# Fitting a helical minibinder to an SLH domain-containing protein

How do you grip a protein surface that offers so little to hold? At this site on our target, an SLH domain-containing protein, a helix presents mostly small, nonpolar residues: glycine, alanine and valine. Lysines and acidic side chains lie around them. A binder has to cover the greasy middle while accommodating those charges, and our candidate is a minibinder of 63 residues.

The target sequence: MANKYGEAALMAVRMELYGKAYTPLERWQQSVAKLYPTTPAGQKKGPPRNAFLGLCEAGLVKGIPAGQYSPSNVHKGYAVAAVALLKAGTHRTIPQLWAEVTSDSEEEIPYGAQMDVVLALWKNGLIV

The starting binder: MSRAERDVREALDADPPPELARFADRYERRARRSGSRGSPSFRIVLRVLVRVVRRRARRRRRR

Predicted structure:
């Protein structure tokens, strides 16, 4: 079954705030709570959350200010690096992006939907 | 200046695509403000930037 973390990222960016100040983490948590309502593991999955937060921290997401929203994490780096690849026009698919951003790792890094998040935002015009 | 930052600057001296140059400059500035220039994520991003810029430079020279 396809994962919903691309949808989570879109929902988090497009969330109606109604005058409330939500952090990017709070937006993410609310989005995955809606998309994985009965699956706590799905709500807590770290790699796609950190991919989303990394993009936000780098100032790459339309409407979300740069900042420091969570501790450092390699999945933030993978996400931000993928944006560079997309802007260069050299990579397009999840396997292409994932292979390139992890290519310097001595260990095999399990895929955790990090590129699903990046591509959802990119394809919908939400990466700046 | 770190080795990763020096590598990026050397790669950018080779006639980089303007979009990648702007991306690298913005990313480095924000990492400096947040104190994250020593982080694993910063190193990952800079190493990927070096490869992408170098790859684009080789392709341009061989057209």
């Amino acid at each position: 079954m396809a994962n919903k973390y691309g949808e989570a990222a879109l929902m988090a960016v497009r969330m109606e705030l109604y005058g409330k100040a939500y952090t990017p983490l709070e937006r993410w948590q609310q989005s995955v709570a809606k998309l994985y309502p009965t699956t706590p593991a799905g709500q807590k999955k770290g790699p796609p959350r950190n991919a989303f937060l990394g993009l936000c921290e780098a100032g790459l997401v339309k409407g979300i200010p740069a900042g420091q929203y969570s501790p450092s994490n390699v999945h933030k780096g993978y996400a931000v690096a993928a944006v560079a690849l997309l802007k260069a026009g050299t990579h397009r698919t999840i396997p292409q992006l994932w292979a390139e951003v992890t290519s310097d790792s001595e260990e095999e890094i399990p895929y955790g939907a990090q590129m699903d998040v990046v591509l959802a935002l990119w394809k919908n015009g939400l990466i700046v | 200046m770190s080795r990763a930052e020096r590598d990026v600057r050397e790669a950018l001296d080779a006639d980089p695509p303007p979009e990648l140059a702007r991306f690298a400059d913005r990313y480095e500035r924000r990492a400096r403000r947040s104190g994250s220039r020593g982080s694993p994520s910063f190193r990952i991003v800079l190493r990927v930037l070096v490869r992408v810029v170098r790859r684009r430079a080789r392709r341009r020279r061989r057209r």

Every structure and binding outcome here comes from computation, with nothing measured at the bench.

In the starting model, the binder's second helix lays F23 against the target's L60, V80, V83, A84 and K87. Its third helix runs I44, V45, V48 and V52 along the target from V74 to L85, while its R51 and R55 pair with target acids. Each variant is made from the working design, meaning the best so far, and its mutations carry forward only if it improves on that design.

## The patch around the target's V80

We begin with F23M/R47Y, whose predicted affinity sinks far below that of the starting design. Methionine at binder position 23 keeps the ring's contacts with the target's L60, V80, V83 and A84, but loses K87. Tyrosine at 47 lies against the target's D104 as arginine did, without the positive charge. The binder's V52 also leaves the target's L85. Either the lost ring or the lost charge could be responsible.

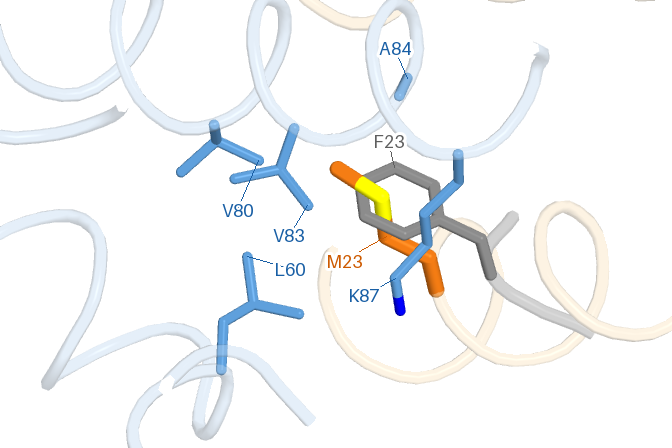
F23M beside the target's L60, V80, V83, A84 and K87, with the old side chain gray, the new one orange and target residues blue. Throughout, dashed lines are the polar contacts of just the one model drawn; the discussion ignores those that don't recur across predictions.

The F23L/R30I/S34T variant is one to drop: it is predicted to bind far worse. Leucine at 23 reaches only the target's L60 and A84. Isoleucine at 30 still touches the target's A58, but gives up arginine's hydrogen bond to that backbone and its contact with A66. Threonine at 34 settles against the target's Q68, apparently too little compensation.

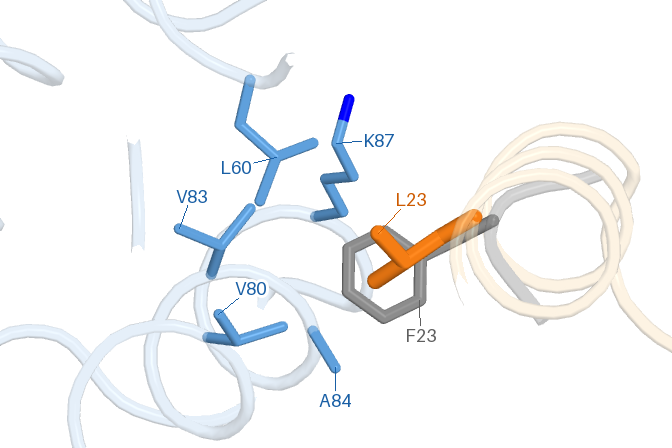
F23L with the target's L60, V80, V83, A84 and K87.

As a variant of the working design, S41N/V45L/R47Y is a far weaker binder in the prediction. Originally, the binder's S41 meets the target's K76, its V45 covers G77, V80 and A81, and its R47 meets D104. The mutant cannot be placed reliably, so we have no new contacts to inspect. Leucine may be too long for the close approach at 45, though that is a guess.

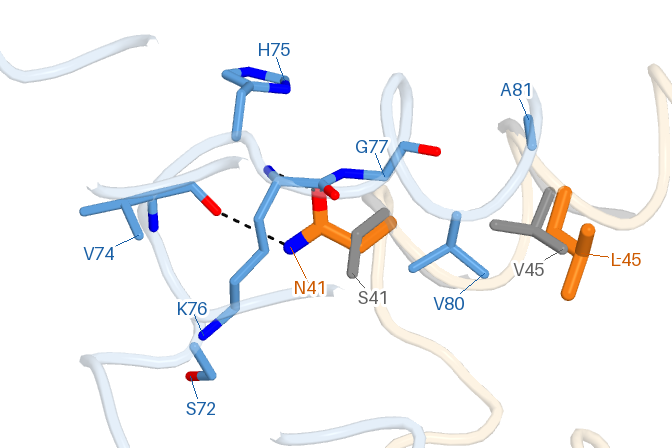
S41N and V45L among target residues including K76, G77, V80 and A81.

## The two ends of the binder's third helix

With I44D/R56W, computed affinity falls far below that of the working design. The binder's I44 had rested on the target's V74, G77 and Y78; aspartate instead hydrogen-bonds to S72. Tryptophan at 56 trades a hydrogen bond to the target's A88 backbone for contact with T90. The whole binder shifts, its Y27 and R30 lose nonpolar contacts, and its R26 lands near the like-charged target K87. Plausibly, a carboxylate is too costly to bury where isoleucine sat.

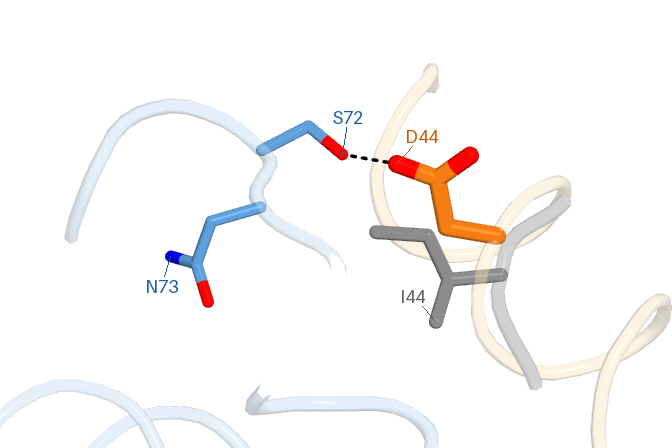
I44D near the target's S72 and N73, with the old binder laid onto the new pose.

L20F/V52Y/R59T is set aside, since it is expected to bind worse. Phenylalanine at 20 only grazes the target's A84 and A88, whereas leucine sat against A88. Tyrosine at 52 moves from the target's L85 to A88 and T90, and the binder's R56 loses its hydrogen bond. Threonine at 59 gives up a marginal touch on the target's T90. Notice that a larger side chain need not make closer contact.

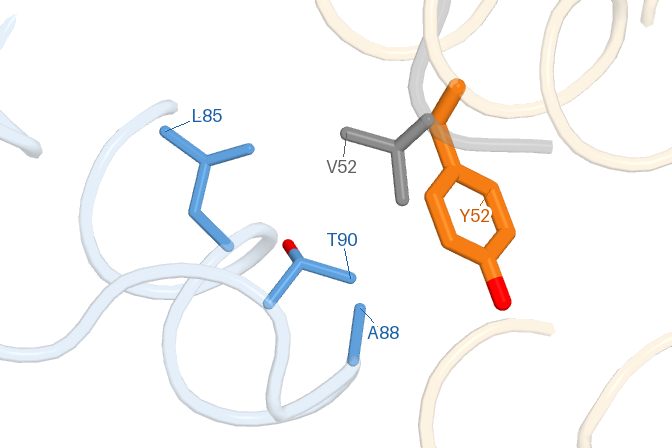
V52Y with the target's L85, A88 and T90.

Next, E19D/I44S/R59P makes a much weaker predicted binder. Aspartate at 19 preserves the salt bridge to the target's K87 but no longer lies against it. Serine at 44 abandons the target's V74, G77 and Y78 to hydrogen-bond with H75, and the binder's R30 loses its packing on the target's A58 and A66. Proline at 59 has no lasting contact and may disturb the helix. Again, a polar residue at 44 accompanies a large loss.

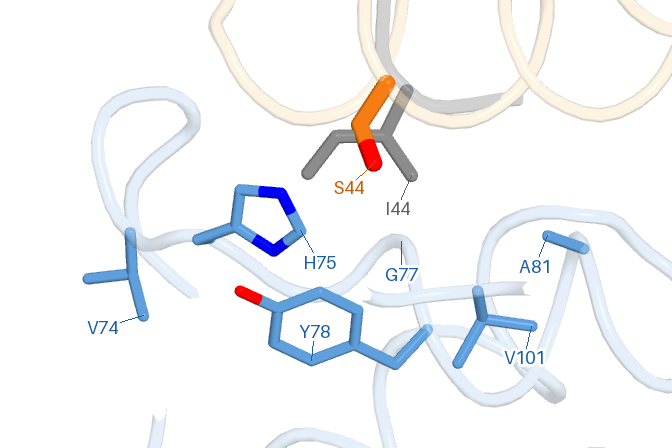
I44S with the target's V74, H75, G77, Y78, A81 and V101.

The D13R/P40E variant's predicted affinity rises above that of the working design. Proline at binder position 40 only brushed the target's S72 and V74, while glutamate rests against V74, presumably using its methylene groups. Position 13, in the first helix, has no persistent target contact before or after. The added contact is a reasonable explanation, but we cannot separate the mutations. Both carry forward into the new working design.

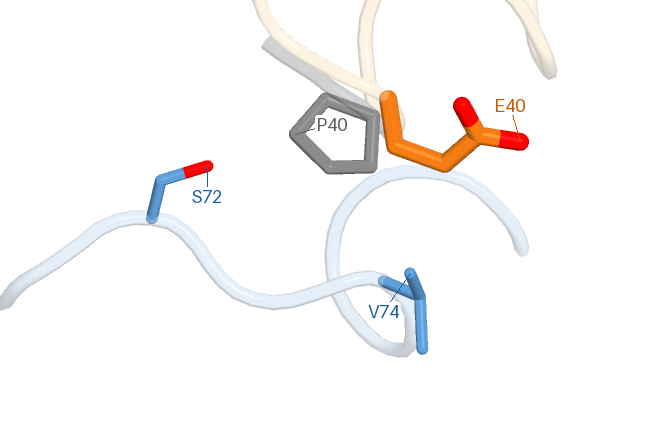
P40E beside the target's S72 and V74.

## The nonpolar face of the target helix

F23I/V52N/R56I is a discard, modelled to bind far worse. It replaces the binder's broadly contacting ring, the valine on the target's L85, and the arginine bonded to the target's A88 backbone. No trustworthy arrangement of the complex emerges, so contacts cannot tell us which change matters most.

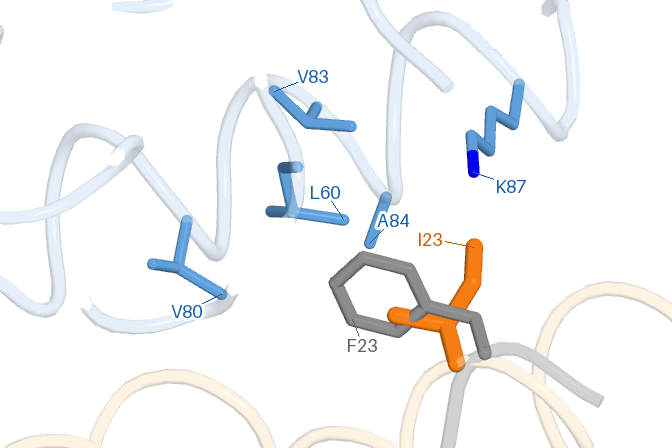
F23I with the target's L60, V80, V83, A84 and K87.

Relative to the working design, R9H/V45S is predicted to be a far weaker binder. Binder position 9 stays clear of the target with either residue. Serine at 45 hydrogen-bonds to the target's G77 backbone and still touches V80, but loses A81. Elsewhere, the binder's Y27 and S41 gain contacts, while its R26 loses a hydrogen bond to the target's G59 backbone. A hydroxyl seems a poor exchange for valine's nonpolar bulk.

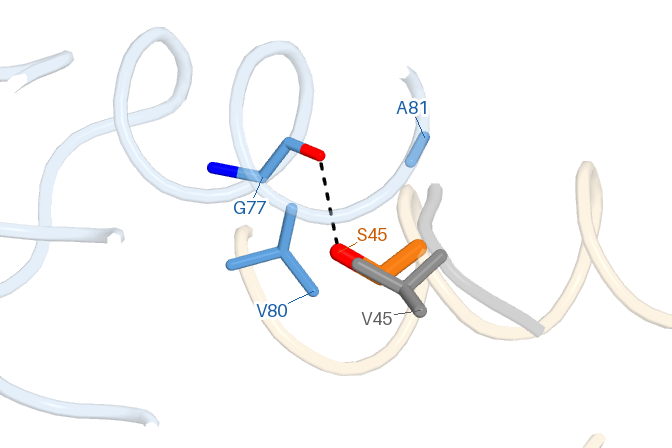
V45S against the target's G77, V80 and A81.

For F23I/V45I, expected affinity drops far below that of the working design. Both binder residues had touched the target's V80, and both remain hydrophobic, yet the model finds no dependable placement. That suggests shape matters as well as greasiness: a branched chain may not replace a flat ring, and an extra carbon may crowd position 45.

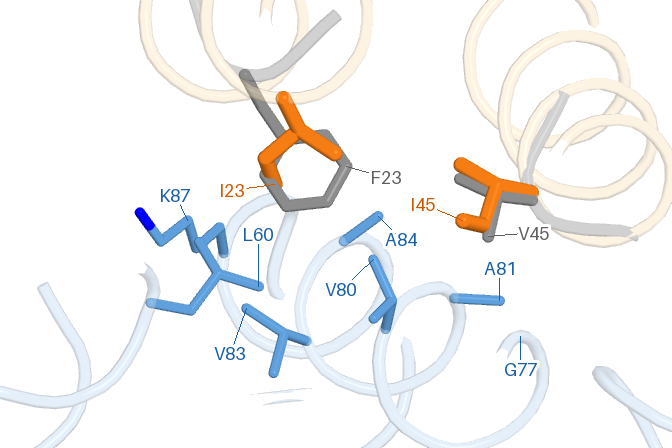
F23I and V45I with the target's L60, G77, V80, A81, V83, A84 and K87.

## Around the target's A84 and L85

V52I/R55Y is left behind, with far worse predicted binding. Isoleucine at 52 extends valine's contact with the target's L85 to A84 and A88. Tyrosine at 55, however, exchanges a salt bridge to the target's E100 for contact with T90. The binder's R47 gains a salt bridge to D104, while its L20 and I44 lose the target's A88 and G77, respectively. The missing E100 pairing or the loosened packing may outweigh the gains.

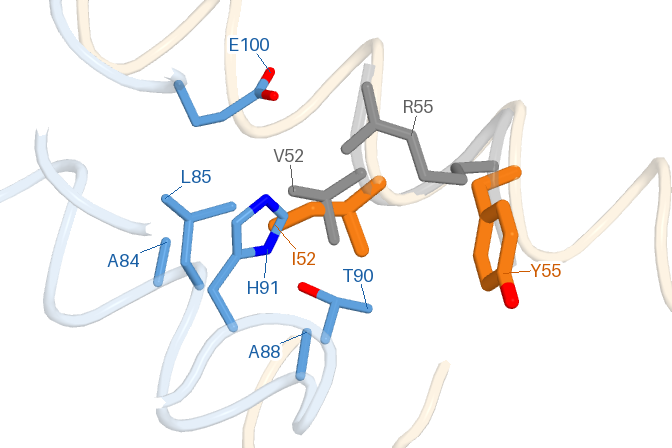
V52I and R55Y with the target's A84, L85, A88, T90, H91 and E100.

As a variant of the working design, R9H/P17T/L49I is a stronger predicted binder. Leucine at 49 hardly reached the target's A84; isoleucine sits against it, and the binder's L20 now does too. The binder's S41 gains contact with the target's K76, although its V52 leaves L85 and its R56 loses the bond to A88. Neither position 9 nor loop position 17 holds the target. Branching nearer the backbone may suit the small alanine, but L49I is not tested alone. All three mutations join the working design.

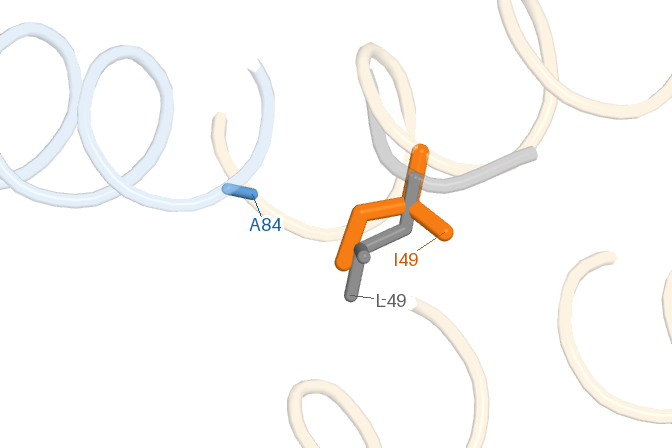
L49I beside the target's A84.

## The rim and the surface around the target's G77

The A31I/R59A variant's computed affinity falls below that of this new working design. Neither binder position has a stable target contact before or after, and the binder's S36 even gains a hydrogen bond to the target's Q68. The contacts do not explain this loss.

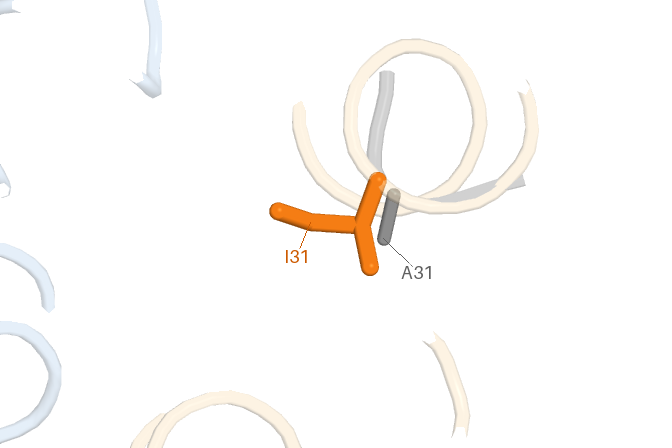
A31I on the binder, with no target residue close enough to be drawn.

L20I/R26A/I44W is dropped, as it is expected to bind far worse. Tryptophan at 44 keeps the target's V74 and Y78, loses G77, reaches T102, D104 and S105, and hydrogen-bonds to the V101 backbone. Meanwhile, binder positions 20 and 49 both lose the target's A84, alanine at 26 cannot bond to the target's G59, and the binder's V48 and V52 rearrange their contacts. My reading is that the added reach comes at the expense of the existing fit, though any of these mutations could contribute.

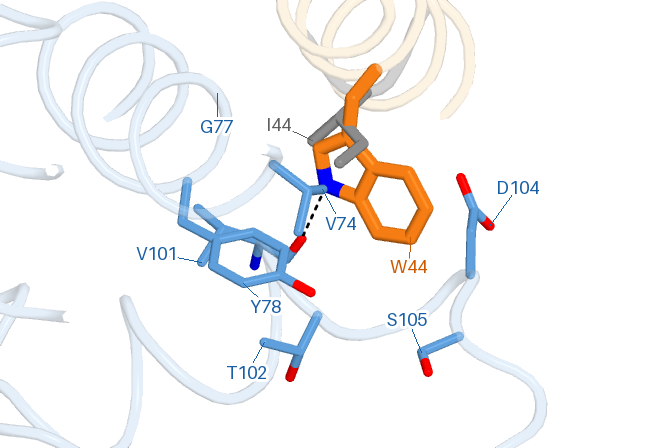
I44W with the target's V74, G77, Y78, V101, T102, D104 and S105.

R3E/V45S, in turn, is modelled as a much weaker binder. Position 3 makes no regular target contact with either charge. Serine at 45 again bonds to the target's G77 backbone, keeps V80 and loses A81. The binder's V48 and V52 pick up contacts, but its R30 no longer lies against the target's A58 and A66. Seeing V45S with a different companion strengthens our suspicion of the serine.

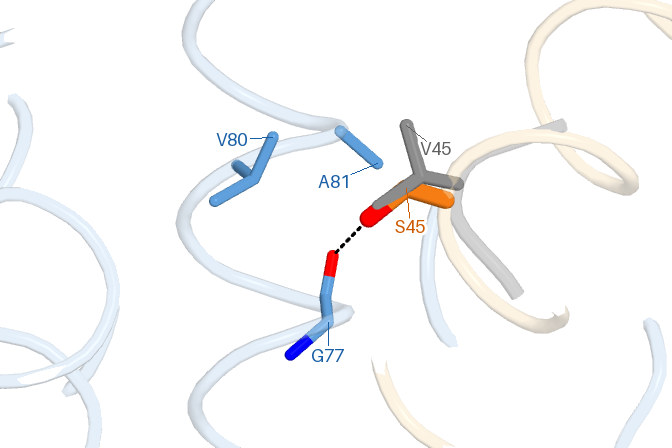
V45S with the target's G77, V80 and A81.

With E19S/V45S, predicted affinity sinks far below that of the working design. This time serine at 45 retains valine's target neighbours, G77, V80 and A81, without the hydrogen bond. Serine at 19 loses the target's K87, and the binder's R30 loses A66. Having the same neighbours need not mean the same energy: burying an unpaired hydroxyl is probably costly.

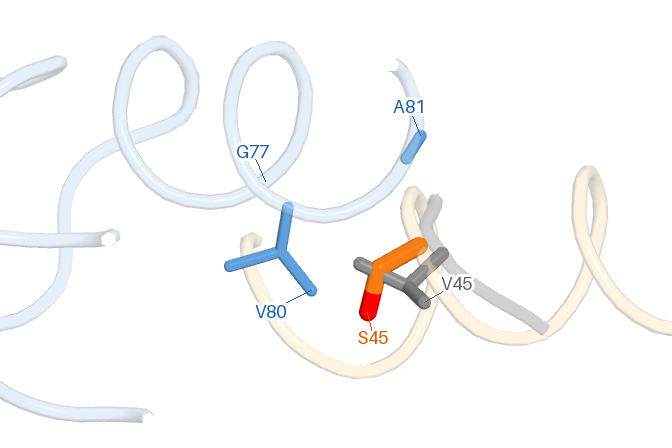
V45S facing the target's G77, V80 and A81.

## Between the target's A58 and V80

The Y27L/V53A variant is not kept, because it is predicted to bind worse. The binder's Y27 spans the target's A58 and V80, whereas leucine reaches only V80, and the binder's F23 loses its own contact there. Position 53 has no consistent target contact either way. The tyrosine ring may both bridge the gap and help seat its neighbour.

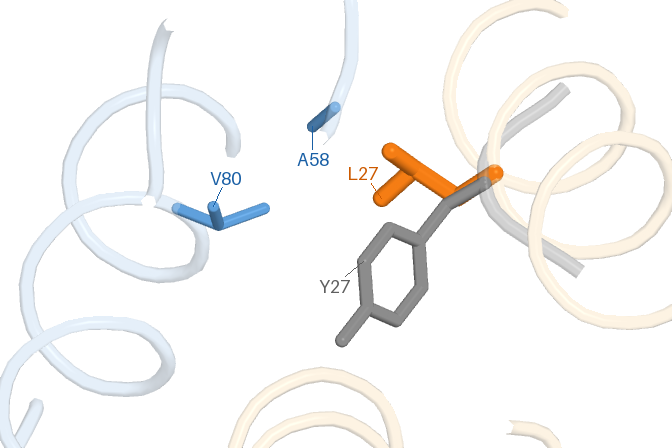
Y27L with the target's A58 and V80.

## The interface as a whole

The best design overall is R9H/D13R/P17T/P40E/L49I. It is predicted to bind far better than the start, and its interface is modelled with confidence.

Its sequence: MSRAERDVHEALRADPTPELARFADRYERRARRSGSRGSESFRIVLRVIVRVVRRRARRRRRR

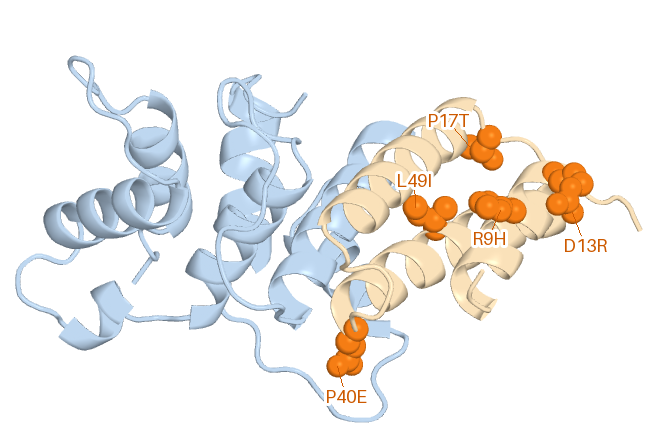
The final complex, with the target pale blue, the binder pale orange and side chains that differ from the start as orange spheres.

So what does this target want? Because the mutations came in groups, our answer at each position is an inference. On the binder's second helix, the predictions favor aromatic rings: F23 across the target's L60, V80, V83, A84 and K87, and Y27 between A58 and V80, with the binder's L20 covering A84 and A88. On the third helix, they favor compact, branched hydrophobes: I44 on the target's V74, G77 and Y78, V45 on its G77, V80 and A81, V48 on its A81 and L85, and I49 on its A84.

Around that core, the favored design uses long, charged side chains. The binder's R26 and R30 hydrogen-bond to the target backbone at G59 and A58, and its R47, R51 and R55 pair with the acidic patch formed by the target's E100 and D104. The binder's E19 and E40 lie against the target's K87 and V74, respectively.

The predictions argue against removing either ring, putting polar residues at 44 or 45, enlarging side chains that already fit, and trading away arginines that bond to the target. They favor keeping the nonpolar core and making modest changes where the binder only just reaches the surface.